Researcher: The target is a DUF721 domain-containing protein from Candidatus Curtissbacteria: MFTRIGSILKTTPGGRRNSGSFLALQVRQAAKGILDKILNDYPEDFAKKVKVKTFKGGVLTVVAPQLMSAELHMRSSGLKKDINKVLGNKLVNGIRFKSS

The starting antibody Fv, with each chain numbered sequentially, is: VH: EVQLVQSGAELKKPGESLKISCKASGYNFTDYFMVWVRQMPGEGLEWMGSIFPGESIKRYSLSFEGRVTFSVDKSTTTAYLQWSSLKVSDSAIYYCARGPNPYSDDPEHIPWGQGTLVTVSS VL: DIVMTQSPSSLSASVGDRVTITCRASQSVLSSLNWYQQKPGKAPKVLIYAADDLASGIPSRFSGSGSGSHFTLTISSLQPEDFATYYCQELGAGSAYTFGQGTKVEIK

Predicted starting complex, target first:
């Protein structure tokens, strides 16, 4: 599915110059929303350490404490699916987990 | 291609130690979790925990924390499950399984080992 | 801890029947749920991951559906080789990755 790219281009002055950065922001916001749902039952000071860092080339980078990174890795297939459902398109193909 | 080959059946007495193995081949050992699952006779499946060889991260189920130890040998691409003191209630089949690939959108392959039967009796 | 409840615990069906197995989680796991098949004396095999994605090499008569806390495995036309026990497994955050208690499918 590809319909979201057209929406992003419509909002970018000067054509396609910023379409990649708007797409990346949209993906990161969707990922943040899903992660917030997953972390809802965690203490706030622990949950604050989970960050969505970048989205490039279909790969989302998430930084989190070592044990949290391990948990998110184990459920990575469901996590990708949940994020892509919010986006309405299969944009996230991989997730890189980095320990903070 | 991708294979997980577990060590053979064990017959032990209560109080003895035991270390069983899961030899992995056909993939990059340090890129995937190794998961341990117990199945008691005639019962369902229980997740015991996992280990990530690349960063030596371990997570144990509460039921198994303090009861078992996970370890890996990267040079032989082998994962280990270890007890310091077996109980009769540890009699079960133990499986290793590889975790998912977070970097791919291909259909999942989740290989399982053939299982190791552990029998603990006095 | 997330409690997983499968239903039914067992069923008998004829070749060609449509079979439906359900799995309910005590709290939402979003799409993070797998389905497994285990035949006697064999290791479990993944059928479905991420609630509704078919695993590699699994026949298309198997399908998954649901999200959140209610999930369904369907076998559209039961075959003799589908005689097995089926398990769901939740992969919720901070959870014990609990399996359902299993559903034994017997062929009449």
């Amino acid at each position: 599915m590809f319909t979201r790219i057209g929406s992003i281009l419509k909002t970018t002055p000067g054509g396609r110059r910023n379409s990649g950065s708007f797409l990346a922001l949209q993906v990161r916001q969707a990922a943040k929303g899903i992660l917030d749902k997953i972390l809802n039952d965690y203490p706030e000071d622990f949950a604050k350490k989970v960050k969505v860092k970048t989205f490039k080339g279909g790969v989302l980078t998430v930084v989190a404490p070592q044990l949290m990174s391990a948990e998110l890795h184990m459920r990575s297939s469901g996590l990708k699916k949940d994020i892509n459902k919010v986006l309405g398109n299969k944009l996230v193909n991989g997730i890189r987990f980095k320990s903070s | 291609e991708v294979q997980l080959v577990q060590s053979g059946a064990e017959l032990k007495k209560p109080g003895e130690s035991l270390k069983i193995s899961c030899k992995a081949s056909g993939y990059n050992f340090t890129d995937y979790f190794m998961v341990w699952v117990r199945q008691m006779p005639g019962e369902g499946l229980e997740w015991m925990g996992s280990i990530f060889p690349g960063e030596s991260i371990k997570r144990y189920s509460l039921s198994f924390e303090g009861r078992v130890t996970f370890s890996v040998d990267k040079s032989t691409t082998t994962a280990y499950l270890q007890w310091s003191s077996l109980k009769v209630s540890d009699s079960a089949i133990y499986y290793c399984a590889r975790g998912p690939n977070p970097y791919s959108d291909d259909p999942e392959h989740i290989p399982w080992g053939q299982g190791t039967l552990v029998t603990v009796s006095s | 801890d997330i409690v997983m409840t499968q239903s039914p615990s067992s069923l008998s069906a004829s070749v060609g029947d449509r079979v439906t197995i359900t799995c309910r989680a005590s709290q939402s796991v979003l799409s993070s749920l797998n389905w497994y098949q285990q035949k006697p004396g064999k290791a479990p095999k993944v059928l479905i991951y991420a609630a509704d994605d078919l695993a590699s090499g699994i026949p298309s008569r198997f399908s998954g559906s649901g999200s959140g806390s209610h999930f369904t495995l369907t076998i559209s036309s039961l075959q003799p080789e589908d005689f097995a026990t089926y398990y769901c497994q939740e992969l919720g955050a901070g959870s014990a990755y609990t399996f359902g208690q299993g559903t034994k499918v017997e062929i009449k």

Modeller: Every structure and binding change here is a computed prediction, not an observation.

Researcher: Is heavy V35S with light Y97W better, worse or the same for binding as the template, meaning the best design so far?

Modeller: Far worse, by prediction. Heavy V35 and light Y97 both rest against target M74, and the variant cannot be placed reliably. A polar serine or a bulkier ring may spoil the fit around that methionine, but the two effects cannot be separated.

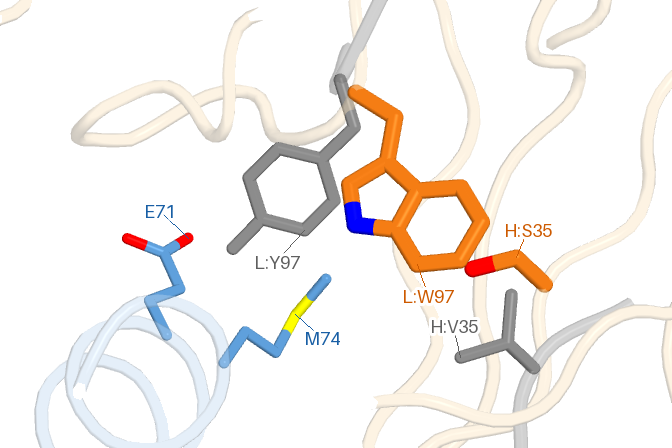
Light Y97W and heavy V35S near target E71 and M74, with old side chains gray, new ones orange and target residues blue. The close-ups each come from a single predicted structure, whose polar contacts are dashed; the text goes by what most predictions agree on, which may be fewer bonds.

Researcher: Is the binder improved by heavy F33V/I57T?

Modeller: It appears so in the predictions, and this becomes the template. Heavy V33 keeps the phenylalanine's contacts with target A70 and M74 but lets go of H73, while heavy 57 leaves target Q66 and grazes L67. Heavy F52 gains target A70, although heavy D105 loses its salt bridge to target K90. Smaller side chains may let the loops settle differently against the helix.

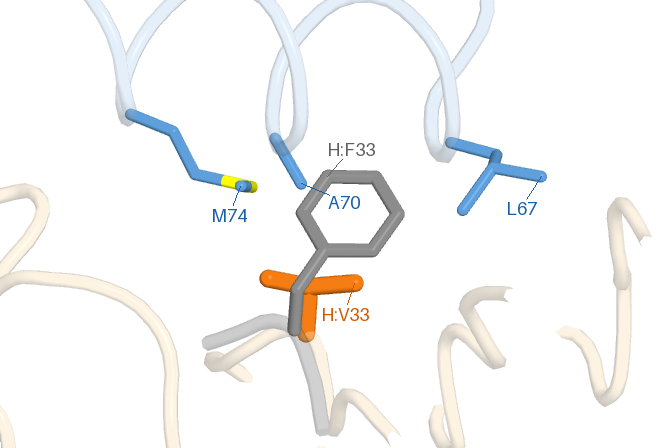
Heavy F33V beside target L67, A70 and M74, with the old binder laid onto the new pose.

Researcher: Following heavy S50A with light D53E, how does the binder compare with the template?

Modeller: It is predicted to bind far worse. Alanine lacks the hydroxyl through which heavy S50 hydrogen-bonds to target E71, and light Y97 also loses its bond to that glutamate. Light E53 preserves the salt bridge to target K81, so suspicion falls on the alanine, without proof.

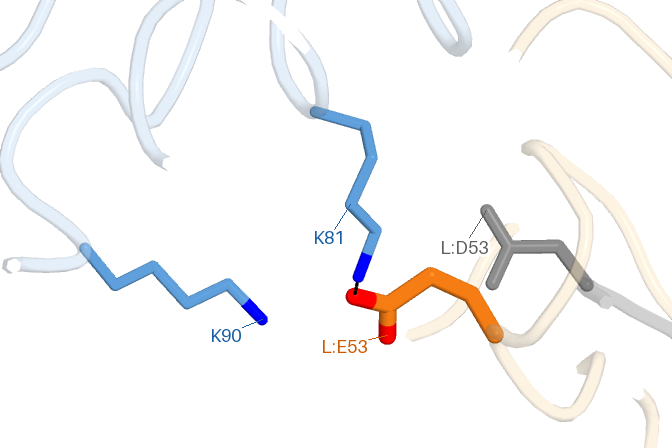
Light D53E with target K81 and K90.

Researcher: Is heavy R59Y with light L30I better, worse or the same?

Modeller: Much worse in the model, with no dependable bound arrangement. In the template, heavy R59 forms a salt bridge with target E71, and light L30 lies against target I38 and D82. Tyrosine cannot supply the positive charge, a plausible cause, though isoleucine's branching may also matter.

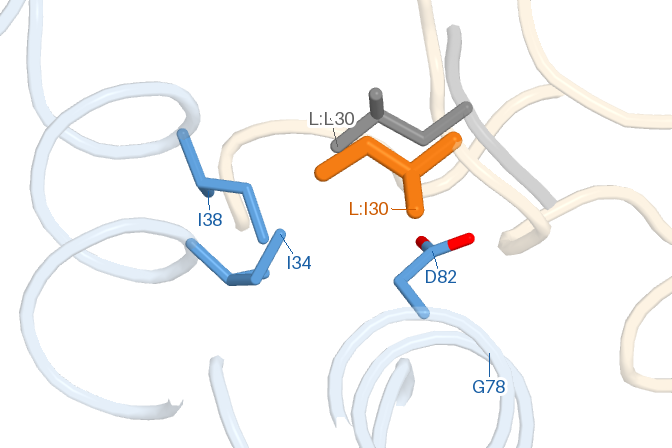
Light L30I near target I34, I38, G78 and D82, with the variant laid onto the earlier design's pose.

Researcher: Does heavy F52Y with light L91W improve the binder?

Modeller: It appears not; predicted binding falls sharply, and the new contacts are uncertain. Heavy F52 covers target Q66, L67 and A70, while light L91 meets target M74 and bonds through its backbone to R75. Both replacements add bulk where there may be little room.

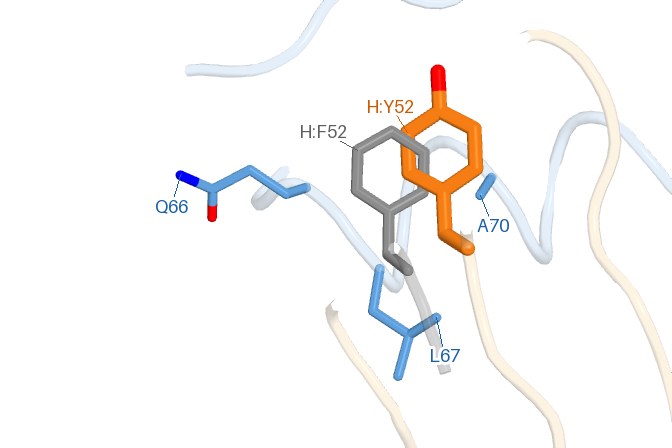
Heavy F52Y beside target Q66, L67 and A70.

Researcher: After heavy S104D with light S31E, how does binding compare?

Modeller: It is expected to be far weaker, and no convincing complex emerges. The backbone of heavy S104 bonds to target H73, and light S31 sits against target K81 while hydrogen-bonding to D82 and K85. A glutamate there could crowd the site or repel target D82.

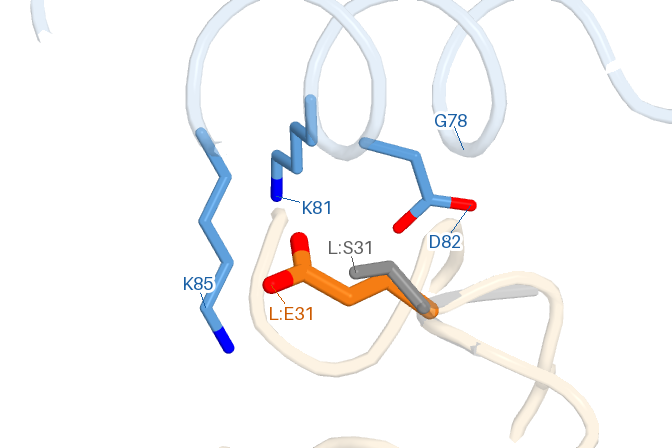
Light S31E with target G78, K81, D82 and K85.

Researcher: Is light S31I/Y97R better, worse or the same?

Modeller: Far worse, as computed, with no trustworthy placement. Isoleucine removes the light S31 hydroxyl facing target D82 and K85. Arginine replaces a ring that lies against target M74 and bonds to E71 and R75, and its charge might be unwelcome beside that target arginine.

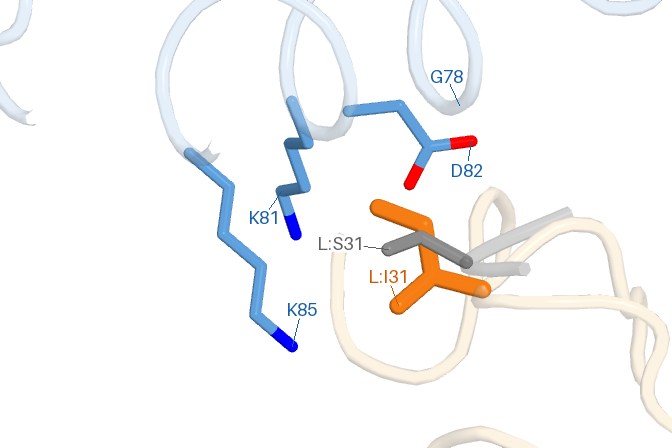
Light S31I with target G78, K81, D82 and K85.

Researcher: Is the binder improved by heavy Y103L?

Modeller: It appears so; predicted binding improves, and the leucine joins the template. The tyrosine in this CDR-H3 position has no persistent contact, whereas leucine nestles against target I95 and R96. Light S32 also gains a hydrogen bond to target R75. The smaller hydrophobic side chain probably fits this patch more easily.

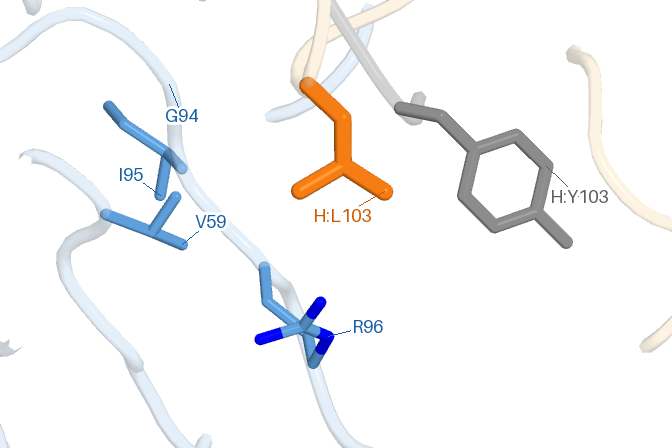
Heavy Y103L near target I95 and R96, with the old binder laid onto the new pose.

Researcher: Following heavy D31Y with light D53E, how does the binder fare?

Modeller: It is predicted to bind worse than the template. Heavy D31 only brushes target H73, the tyrosine finds no lasting partner, and light E53 still pairs with target K81. The binder shifts, taking heavy V33 and V35 off target M74 while heavy S50 gains a bond to target E71. These mixed changes do not clearly explain the decline.

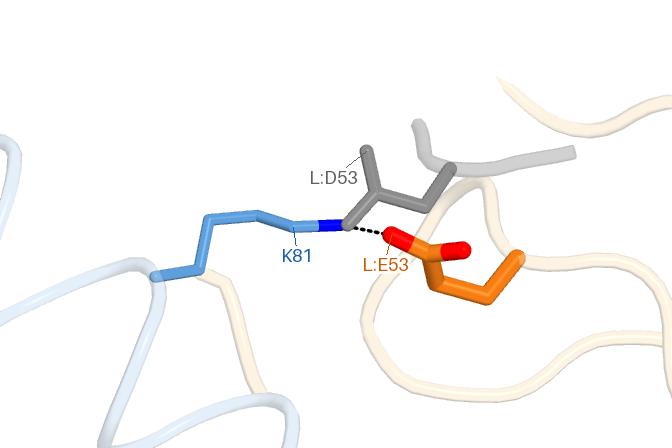
Light D53E beside target K81.

Researcher: Is heavy P102N with light L30V better, worse or the same?

Modeller: Far worse, by prediction. Heavy P102 touches target H73 and F97, and its backbone bonds to K80 and I95; asparagine keeps only H73. Light V30 reaches a broader patch than leucine, including target I34, I38 and L79, but neighbouring light S31 loses target K81 and K85. Either disturbance could be responsible.

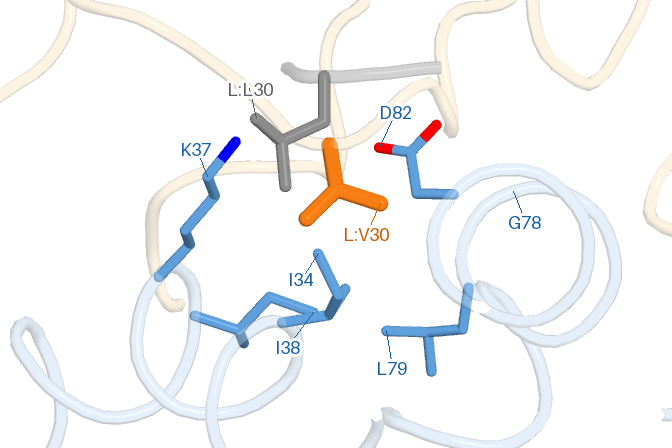
Light L30V among target I34, K37, I38, L79 and D82.

Researcher: Does heavy R59Y/P102Q improve the binder?

Modeller: It appears not; modelled binding worsens greatly. The salt bridge from heavy 59 to target E71 dwindles to a glancing touch. Glutamine at heavy 102, like asparagine, retains only target H73, suggesting that proline's rigid ring holds the backbone ready for its hydrogen bonds.

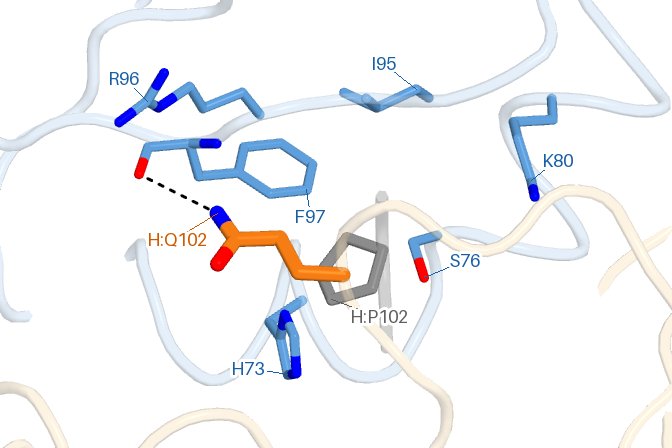
Heavy P102Q with target H73, K80, I95 and F97.

Researcher: With heavy P102Y and light L91E, how does binding compare?

Modeller: It is computed to be far weaker. Tyrosine contacts target H73 and bonds to it through the backbone, but gives up K80, I95 and F97, and the binder shifts. Light E91 keeps the backbone bond to target R75 and adds packing there. Proline loss is again a suspect, though it never occurs alone.

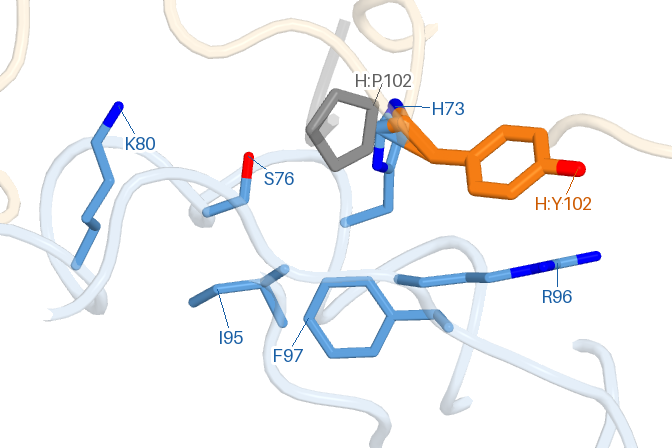
Heavy P102Y with target H73, K80, I95 and F97.

Researcher: Is heavy F52L with light G94R better, worse or the same?

Modeller: About the same in the predictions, so the template stays. Leucine preserves the contacts with target A70 and H73 and adds S69, so a ring seems dispensable here. Light R94 trades glycine's backbone bond to target Y42 for packing, and bonds to D41 and E71. Light Y97 loses its bond to target E71, so gains and losses may cancel.

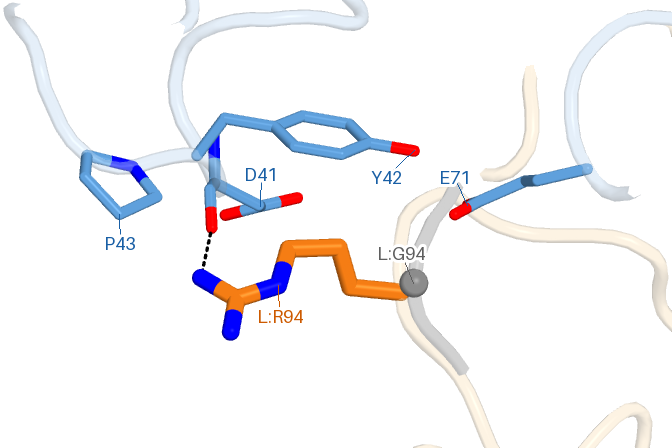
Light G94R near target D41, Y42 and E71.

Researcher: Is the binder improved by heavy L103I?

Modeller: It appears not; predicted binding hardly changes, and leucine stays. Isoleucine keeps target R96 but loses I95, while heavy R59 picks up target L67. The exact shape of this hydrophobic side chain seems to matter little.

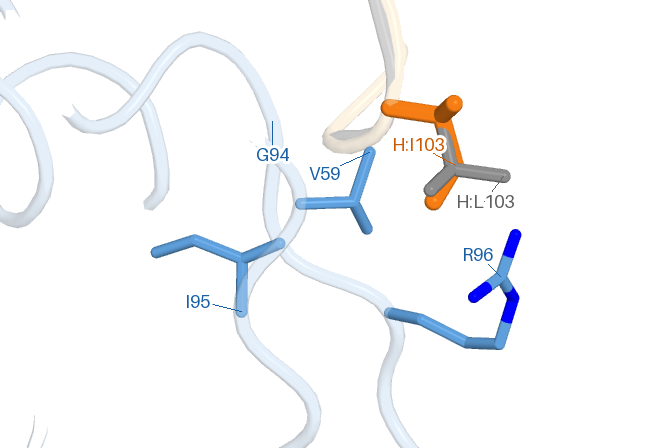
Heavy L103I beside target I95 and R96.

Researcher: Following light S31A/L91N, how does the binder compare with the template?

Modeller: It is expected to bind far worse. Alanine retains the packing against target K81 and the backbone bond to D82, but loses serine's side-chain bonds to D82 and K85. Light N91 still bonds to target R75, while light Y97 loses its bond to target E71. The missing hydroxyl is a likely cost, although a polar residue at light 91 may contribute.

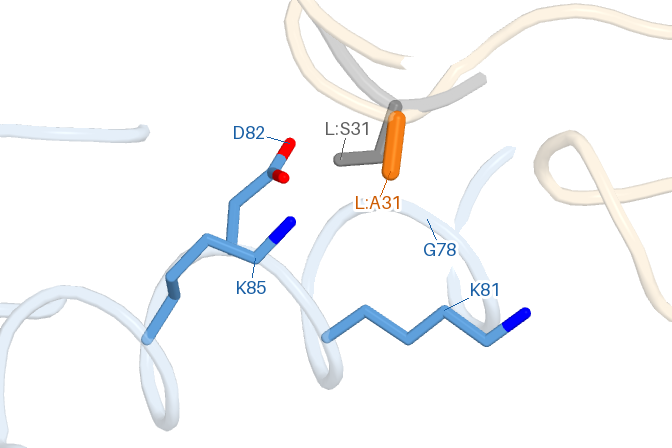
Light S31A with target G78, K81, D82 and K85.

Researcher: Is heavy T57S with light Y97E better, worse or the same?

Modeller: Much the same, as modelled, and neither replacement is kept. Heavy S57 stays against target Q66 and adds a hydrogen bond to its backbone. Light E97 loses the bond to target E71 but still touches M74. Tyrosine is apparently replaceable here, perhaps because the serine compensates.

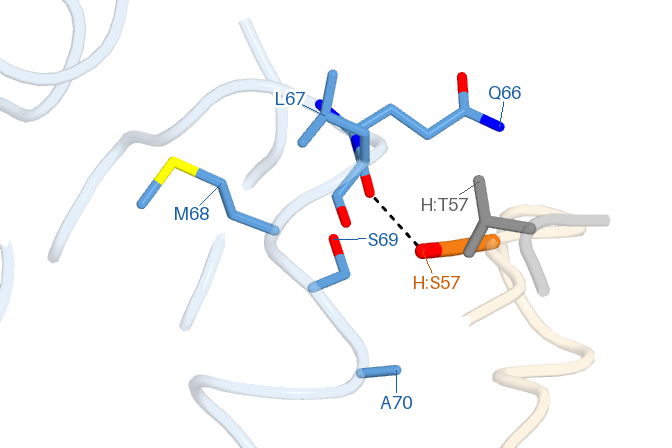
Heavy T57S near target Q66, L67 and A70.

Researcher: Does heavy H109F with light L30G improve the binder?

Modeller: It appears so; predicted binding is stronger, and both enter the template. Neither residue at heavy 109 holds a target contact, and glycine gives up leucine's packing against target K37 and D82, only skimming the latter. The binder shifts: heavy S50 gains a bond to target E71 and heavy F52 reaches target Q66 and L67, while heavy V33 and V35 leave target M74. Similar changes accompany the decline in the heavy D31Y round, so the contacts alone do not explain this gain.

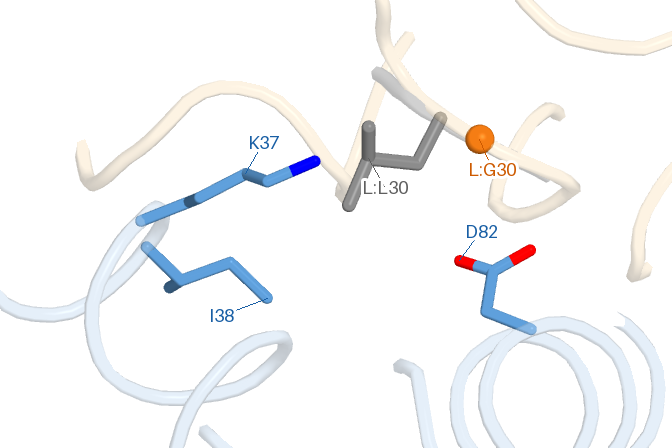
Light L30G near target K37, I38 and D82.

Researcher: Following heavy L103R, how does the binder compare?

Modeller: It is predicted to bind comparably, so the template is unchanged. In the shifted arrangement, heavy L103 no longer has a stable partner on the target, and arginine finds none either, which probably explains why the charge is tolerated.

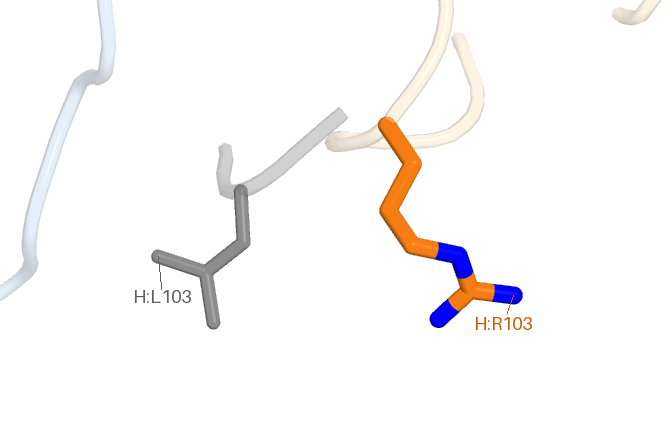
Heavy L103R, with the old binder laid onto the new pose and no target residue close enough to draw.

Researcher: Which design is best overall?

Modeller: The one carrying heavy F33V/I57T/Y103L/H109F and light L30G. It is predicted to bind far better than the start, with a confidently modelled interface: VH: EVQLVQSGAELKKPGESLKISCKASGYNFTDYVMVWVRQMPGEGLEWMGSIFPGESTKRYSLSFEGRVTFSVDKSTTTAYLQWSSLKVSDSAIYYCARGPNPLSDDPEFIPWGQGTLVTVSS VL: DIVMTQSPSSLSASVGDRVTITCRASQSVGSSLNWYQQKPGKAPKVLIYAADDLASGIPSRFSGSGSGSHFTLTISSLQPEDFATYYCQELGAGSAYTFGQGTKVEIK

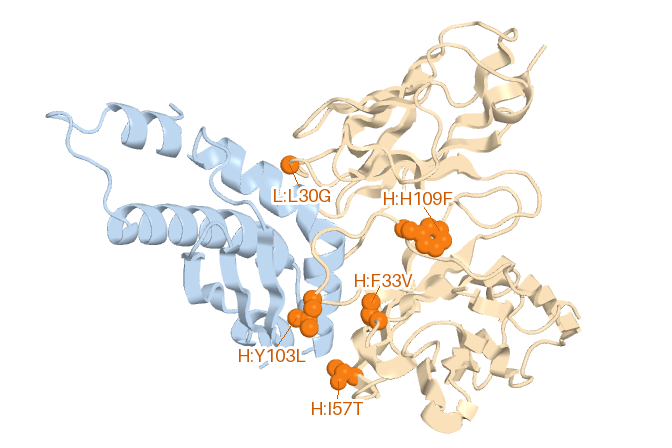
The whole final complex, with the target pale blue, the binder pale orange and side chains that differ from the start as orange spheres.

Researcher: What does this target want from a binder?

Modeller: The predictions favor hydrophobic cover for its helical surface from Q66 to M74. Heavy V33, F52 and T57 cover the part around target L67 and A70, while heavy P100, light L91 and light Y97 surround target M74. Target E71 is best served by a positive charge at heavy 59, supported by hydroxyls at heavy 50 and light 97. Proline is favored at heavy 102, in a loop whose backbone bonds to target H73.

On the light chain, they favor a small hydroxyl side chain at 31 for target D82, and acidic residues at 52 and 53 for target K81. Light S95 engages target D41 and Y42, and the backbones of light 91 and 94 hold target R75. Glycine at light 30 and phenylalanine at heavy 109 are favored as a pair, while heavy 57 and 103 allow some variety.

The predictions argue against removing the hydroxyl at light 31 or heavy 50, the charge at heavy 59, the proline at heavy 102 or the leucine at light 91, and against putting tryptophan beside target M74. Each of those warnings comes from paired replacements, so the blame on any single position remains an inference.